Client: Which surface of the target does this binder cover?

Consultant: The target is a putative bacterial 4-hydroxy-4-methyl-2-oxoglutarate aldolase. The covered patch takes in both ends of its chain, a strand and several loops, offering hydrophobic side chains, exposed backbone and a few charges.

Client: The target sequence is: MLDLLPDLFDHYPSKLTLLPLAFRAFGGKRLFWGEVVTVKCFEDNSKVKEVLAQPGHGKVLIVDGGGSSRRALLGDLIAQSAMDNGWQGVIINGYVRDAARLSSFNLGVYALGAMPMKTEKLDQGQINVPIELGCVTVKPGMMVYVDENGIAISEESLNFAFLN

The starting design, a helical minibinder of 75 residues, is: SPRKTYVILLELFQRAMPPGGEPAAEAAFRAWEEEFPGSYSKAIDGIDAVNMSEYTPVEQDQFRKLKAILEKLRQ

Computed backbone of the complex, before any changes:
Amino acid sequence: MLDLLPDLFDHYPSKLTLLPLAFRAFGGKRLFWGEVVTVKCFEDNSKVKEVLAQPGHGKVLIVDGGGSSRRALLGDLIAQSAMDNGWQGVIINGYVRDAARLSSFNLGVYALGAMPMKTEKLDQGQINVPIELGCVTVKPGMMVYVDENGIAISEESLNFAFLN
Amino acid sequence: SPRKTYVILLELFQRAMPPGGEPAAEAAFRAWEEEFPGSYSKAIDGIDAVNMSEYTPVEQDQFRKLKAILEKLRQ
């Protein structure tokens, strides 16, 4: 079952905000949710690698890469690390590579598209800062809910008991 | 909806990990079944109604693993 967001918006219409960007699914799972961790960077995935190397159980990393299509911010090695550390998923305002490998991982991955070239790693970027995705502010500690209908954030954890 | 009950149990599973691991998730499932009898069977029915060809191999494996846990607990 991949259609959670319609039910969440129907039941919690005042607690959810849809991200206004068109993401594509690259990971092995398309439905996931978790507590938001953020990275803001530009054509440098050092902080993406650093964050995903930490324990991430129950968490989703949201990366504001400025939408740059010049270099991929995530490839198979960093995605493997994220999966091994228990991350639910990664959402990237930017591009990914190794799309075939990503589709085999037990990890949610959403991004603007695929780009085969990697970034430099010059230790640039910011971890756990507020980020802007379109006109929507995303803050660390929010919740994010993801399926093929889109990506929505909430200030609080939403329970699913109403689905019963 | 039987097909959505497994999502509730999956949410409970996610909340239980990693502090208590699989035993804590199973305890949360038992508490849910006690409060709402028939939840295991509803979730299993929902998974059985899934057209697996619409899902990735990873998602199919997730359905199978959750069903196996539910069948164990229902015994």
């Amino acid at each position: 079952m991949l259609d959670l967001l319609p039910d969440l918006f129907d039941h919690y219409p005042s607690k959810l905000t849809l991200l206004p960007l068109a993401f594509r699914a690259f990971g092995g799972k398309r439905l996931f949710w978790g507590e938001v961790v953020t990275v803001k960077c530009f054509e440098d995935n050092s902080k993406v690698k650093e964050v995903l190397a930490q324990p991430g159980h129950g968490k989703v990393l949201i990366v504001d890469g400025g939408g740059s299509s010049r270099r991929a911010l995530l490839g198979d090695l960093i995605a493997q690390s994220a999966m091994d550390n228990g991350w639910q998923g990664v959402i990237i305002n930017g591009y990914v590579r190794d799309a075939a490998r990503l589709s085999s991982f037990n990890l949610g991955v959403y991004a603007l598209g695929a780009m085969p070239m990697k970034t430099e790693k010059l230790d640039q970027g910011q971890i756990n800062v507020p980020i802007e995705l379109g006109c929507v502010t995303v803050k660390p500690g929010m919740m994010v809910y993801v399926d093929e209908n889109g990506i929505a954030i909430s200030e609080e954890s939403l329970n699913f008991a109403f689905l019963n | 909806s039987p097909r959505k009950t497994y999502v509730i149990l999956l949410e409970l599973f996610q909340r239980a990990m990693p502090p208590g691991g699989e035993p804590a998730a199973e305890a949360a499932f038992r508490a849910w079944e006690e409060e709402f009898p028939g939840s295991y069977s509803k979730a299993i029915d929902g998974i059985d109604a899934v057209n697996m060809s619409e899902y990735t191999p990873v998602e199919q494996d997730q359905f199978r693993k959750l069903k196996a846990i539910l069948e164990k607990l229902r015994q």

How should I read the results for its mutants?

Consultant: All structures and outcomes here are computed predictions, untested by experiment. Each mutant is built from the best design so far and compared with it.

Client: What happens with Tyr6→Phe, in the binder's first helix?

Consultant: It ranks far worse. The tyrosine rests against the target's Met1 and hydrogen bonds to its backbone. Phenylalanine, lacking the hydroxyl, makes no such bond and lies against target Leu2 instead. Binder Val7 and Tyr55 also lose hydrophobic contacts, though new contacts appear elsewhere. The bond may help hold this starting arrangement together.

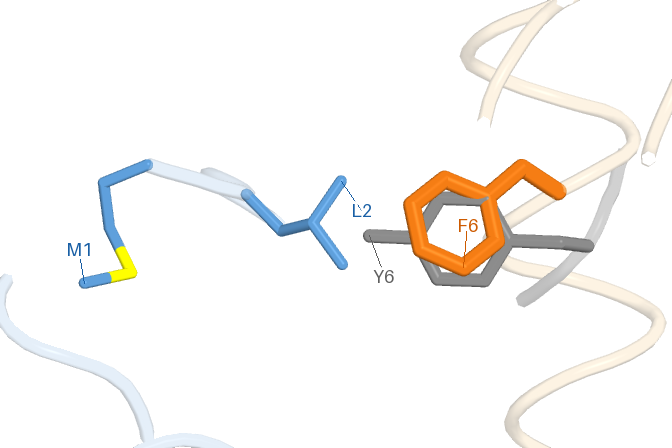
Tyr6→Phe beside target Met1 and Leu2, with the old side chain gray, the new one orange and target residues blue. In every panel, a dashed line is a polar contact in that particular model; the text goes by what most predictions agree on, which may be fewer bonds.

Client: And Ser39→Asn in the third helix, together with Glu59→Tyr in the fourth?

Consultant: That pair ranks far worse, with no reliable placement on the target. Ser39 has no stable contact, whereas Glu59 lies against target Lys29 and holds Arg30 through a salt bridge and a hydrogen bond to its backbone. Losing the carboxylate is the likelier cause, but this mutant cannot separate the two mutations.

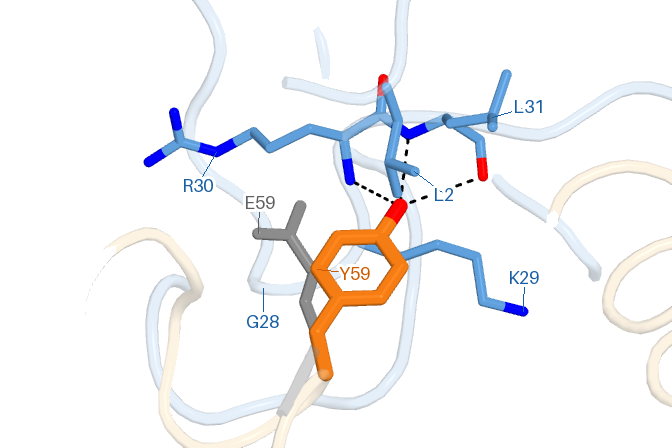
Glu59→Tyr with target Leu2, Gly28, Lys29, Arg30 and Leu31.

Client: How does Phe36→Asp, in a binder loop, fare?

Consultant: It ranks worse. Phenylalanine only grazes the target's Asn164, and aspartate makes no lasting contact. Other binder residues even gain contacts, so the interface does not readily explain the drop.

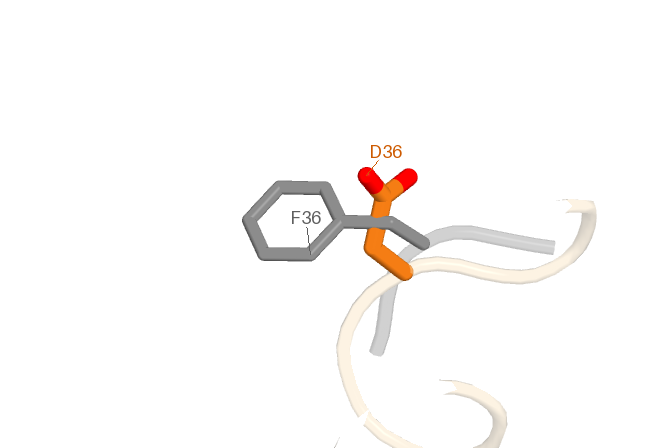
Phe36→Asp, with the old binder overlaid on the new pose and no target residue near enough to draw.

Client: What about Ile8→Val, in the first helix?

Consultant: This one ranks better and becomes the best design so far. Isoleucine sits against target Leu163 and Asn164; valine keeps both and adds Phe160. Binder Val50 and Phe63 also reach target Met1. Being one carbon smaller, valine may let the helix settle closer while keeping the contact hydrophobic.

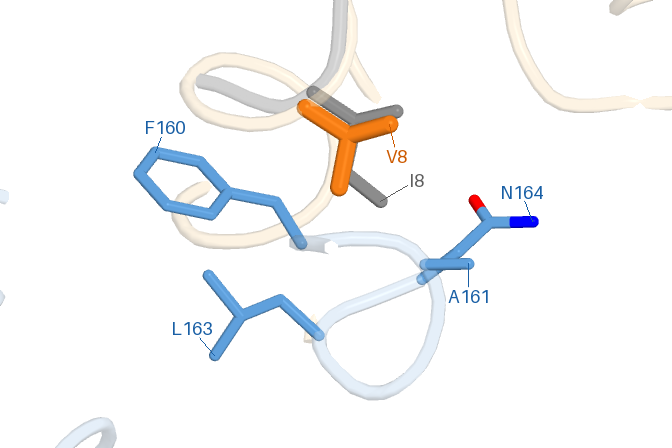
Ile8→Val with target Phe160, Ala161, Leu163 and Asn164.

Client: What does Glu59→Gln do in the fourth helix?

Consultant: The mutant ranks far worse, and its position on the target becomes uncertain. Glutamine has nearly the shape of glutamate and can still hydrogen bond, but it cannot form the salt bridge with target Arg30. That suggests the negative charge itself matters.

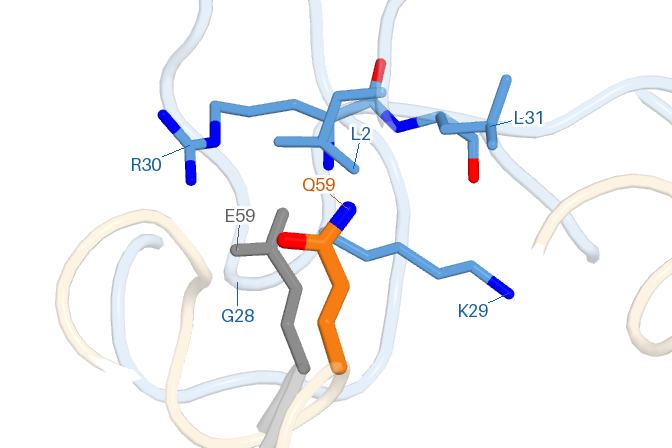
Glu59→Gln, overlaid on the earlier design's pose, with target Leu2 and Gly28 through Leu31.

Client: And Glu11→Leu, midway along the first helix?

Consultant: It ranks better, so Leu11 is carried forward with Val8. Glutamate lies against target Trp33 and Phe160, a greasy setting for a charge. Leucine keeps those neighbours, adds target Leu4 and Leu31, and hydrogen bonds to Trp33 through its backbone. A nonpolar side chain probably suits this patch better.

The binder also shifts. Its Gln14 gains hydrogen bonds to target Leu31 and Gln88, and its Arg15 meets Trp33, while some contacts lapse, including the packing of binder Tyr6 against target Met1.

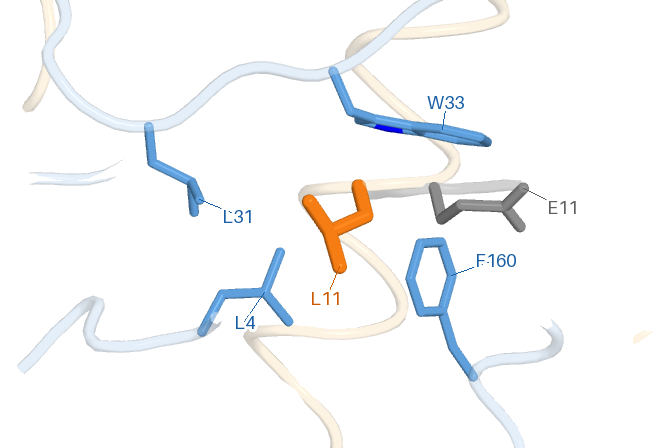
Glu11→Leu among target Leu4, Leu31, Trp33 and Phe160.

Client: What comes of Trp32→Ala, in the binder's second helix?

Consultant: It ranks far worse, and no dependable complex is predicted. Tryptophan covers target Ala161 and Asn164 and hydrogen bonds to the latter. A methyl group can replace neither the broad ring nor its hydrogen bond donor, so the binder plausibly loses its hold on the target's C-terminal end.

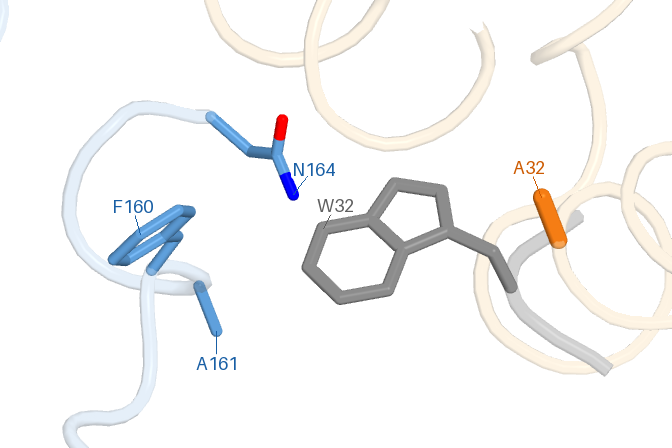
Trp32→Ala with target Phe160, Ala161 and Asn164.

Client: How about Pro19→Ala, toward the end of the first helix?

Consultant: Alanine ranks better and is kept. Proline only brushes target His57, Asp84 and Gly86, while alanine settles against His57, taking over that packing from binder Pro18. Farther away, binder Lys4 and target Leu163 form a hydrogen bond between their backbones. Replacing the second of two adjacent prolines may let the helix seat more easily.

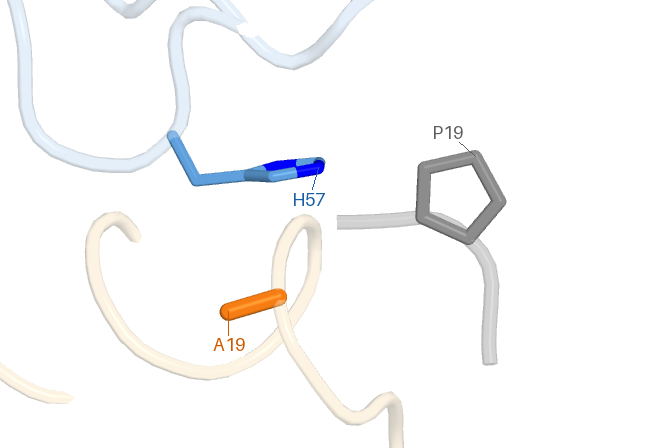
Pro19→Ala beside target His57, with the old binder overlaid on the new pose.

Client: What if Leu11→Ala and Gln14→Ala come together in that helix?

Consultant: Together they rank far worse. Ala11 still touches target Trp33 and Phe160 but loses Leu4, Leu31 and the bond to Trp33. Ala14 gives up the hydrogen bonds to target Leu31 and Gln88, and binder Arg15 comes off Trp33. The short side chains seem to leave the patch underfilled, though neither can be blamed alone.

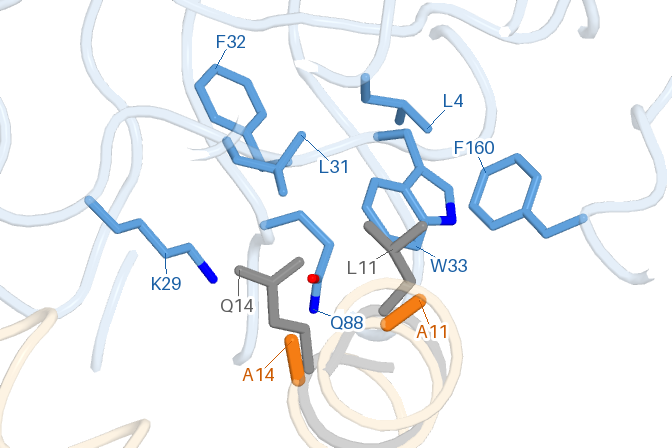
Leu11→Ala and Gln14→Ala with target residues including Leu4, Leu31, Trp33, Gln88 and Phe160.

Client: And Asn51→Asp, in a binder loop?

Consultant: The ranking is about the same, so Asn51 stays. Neither side chain has a lasting contact with the target, which probably leaves the added charge with little to act on. Binder Gln62 loses its hydrogen bond to target Asn106 at no evident cost.

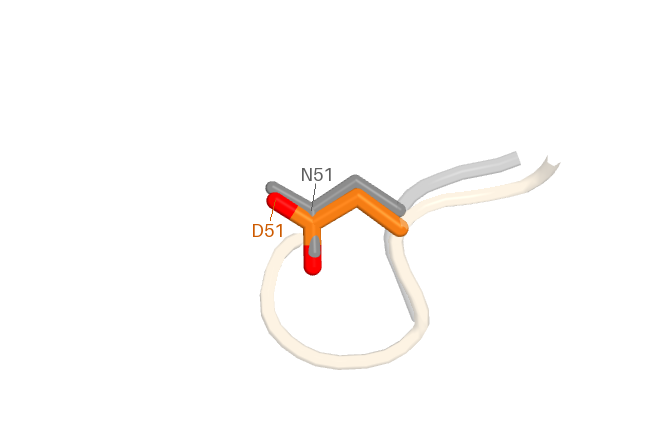
Asn51→Asp, with no target residue close enough to show.

Client: What about Tyr6→Leu in the first helix, with Gln62→Asn in the fourth?

Consultant: The pair ranks better, and both join the best design so far. Leucine lies against target Leu2, as the tyrosine does by this stage, and the shorter asparagine preserves the hydrogen bond to target Asn106. Binder Val7, Gln14 and Trp32 gain contacts with target Leu2, Phe32 and Phe160 respectively, while binder Lys4 loses hydrogen bonds to the target's backbone.

Either mutation could be responsible. Unlike in the starting design, Tyr6 here has no bond to target Met1 to lose, which may be why it can now be replaced.

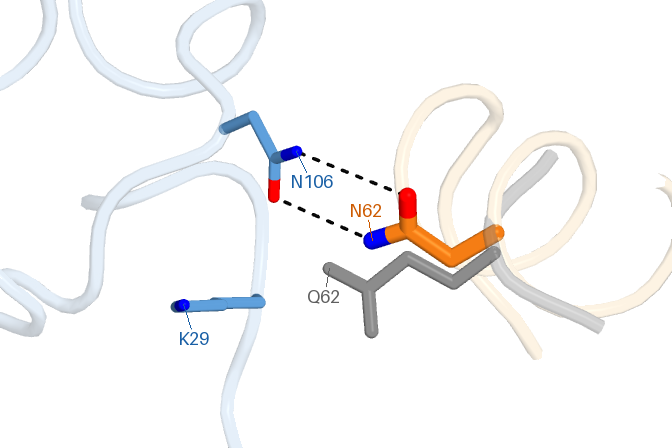
Gln62→Asn with target Lys29 and Asn106.

Client: How does Arg3→Met do, near the start of the first helix?

Consultant: It ranks about level and is not kept. Arginine hydrogen bonds to the backbone of target Met1, whereas methionine merely skims Leu2. Binder Leu11 also loses its bond to target Trp33, and Gln14 its contact with target Phe32. These interactions appear dispensable here.

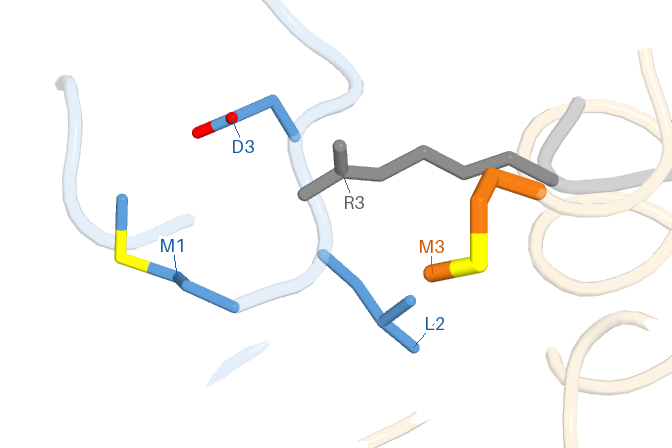
Arg3→Met with target Met1, Leu2 and Asp3.

Client: And Val58→Leu, in the fourth helix?

Consultant: Leucine ranks worse. Valine nestles among target Gly28, Ser104, Phe105 and Asn106, but leucine, although larger, retains only Gly28 and Asn106. Other losses include the contact of binder Tyr55 with target Leu2. The compact valine probably matches these loops better than a longer side chain.

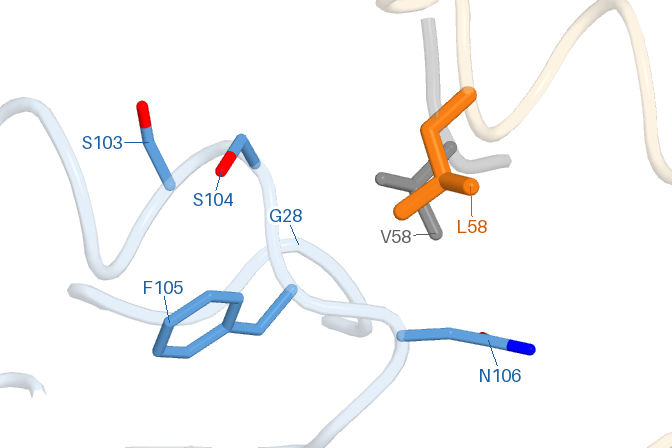
Val58→Leu with target Gly28 and Ser103 through Asn106.

Client: What happens with Gln14→Arg and Arg15→Ser, neighbours in the first helix?

Consultant: This mutant ranks far worse. Gln14 hydrogen bonds to the backbone of target Leu31 and touches Phe32. Arginine loses both and brings its positive charge close to that of target Lys29, although its backbone still bonds to Gln88. Ser15 gives up the packing of Arg15 against target Trp33 and Gly58. Repulsion is a plausible cause, but this pair alone cannot establish it.

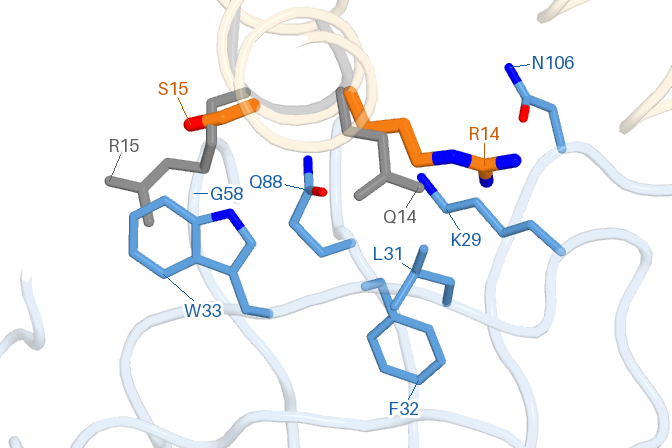
Gln14→Arg and Arg15→Ser with target residues including Lys29, Leu31, Phe32, Trp33, Gly58 and Gln88.

Client: What about Glu59→Lys, in the fourth helix?

Consultant: It ranks far worse, with no trustworthy docking. Lysine puts a positive charge where glutamate meets target Lys29 and Arg30, presumably turning attraction into repulsion. Tyrosine, glutamine and lysine all remove the negative charge, and every mutant carrying one of them falls sharply.

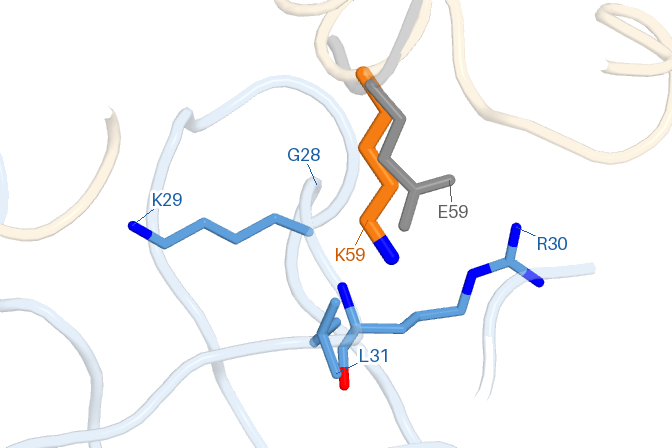
Glu59→Lys, overlaid on the earlier design's pose, with target Gly28, Lys29, Arg30 and Leu31.

Client: And the binder's Arg15→Ser by itself?

Consultant: Its rank is essentially unchanged, and Arg15 stays. Arginine lies against target Trp33 and Gly58, while serine only grazes Trp33 and Gln88, and a few nearby contacts lapse too. Since that is tolerated, the double mutant's large drop points to Gln14→Arg, alone or in combination with the serine.

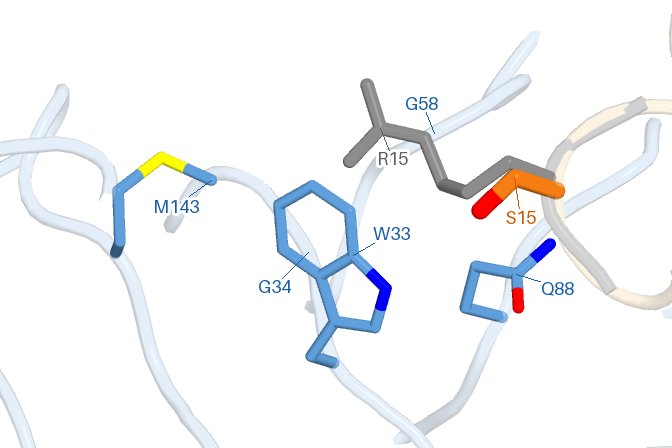
Arg15→Ser with target Trp33, Gly34, Gly58, Gln88 and Met143.

Client: How does Ala19→Ile fare in the first helix?

Consultant: The two rank about equally, so alanine remains. Both rest against target His57, and the extra bulk finds no new partner, while binder Gln14 loses touch with target Phe32. This fits the idea that the earlier gain comes from removing proline rather than from alanine's small size.

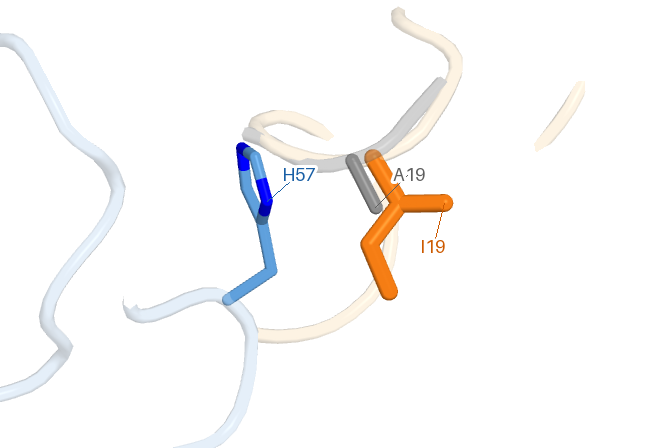
Ala19→Ile beside target His57.

Client: Which design is best overall?

Consultant: The one carrying Tyr6→Leu, Ile8→Val, Glu11→Leu, Pro19→Ala and Gln62→Asn. It ranks far better than the start, and its interface is predicted with confidence.

Its sequence is: SPRKTLVVLLLLFQRAMPAGGEPAAEAAFRAWEEEFPGSYSKAIDGIDAVNMSEYTPVEQDNFRKLKAILEKLRQ

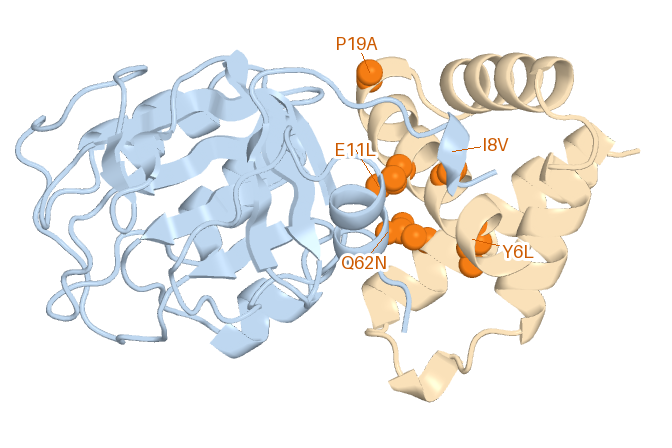
The final complex, with the target pale blue, the binder pale orange and side chains that differ from the start as orange spheres.

Client: So what does this target want from a binder?

Consultant: The predictions favor a hydrophobic centre flanked by specific polar contacts. On the binder's first helix, that means a compact valine at position 8 against target Phe160 and Leu163, and leucine at 11 against target Leu4, Trp33 and Phe160. Beside them, a neutral glutamine at 14 bonds to the backbone of target Leu31, and alanine or isoleucine at 19 meets target His57.

Elsewhere on the binder, they favor tryptophan at 32 over the target's C-terminal end, valine at 58 against its loops, and a negatively charged glutamate at 59 facing its Lys29 and Arg30. Binder Phe36 is preferred to aspartate for less clear reasons, and Leu6 and Asn62 are supported only as a pair. Positions 3, 15 and 51 tolerate the substitutions tried.

The predictions argue against neutralizing or reversing the charge at 59, placing a positive charge at 14, lengthening 58 to leucine, or trimming to alanine at 32 or at 11 and 14 together. They also discourage removing the hydroxyl of binder Tyr6 while that residue bonds to target Met1, so judge each mutation by the contacts of the design it goes into.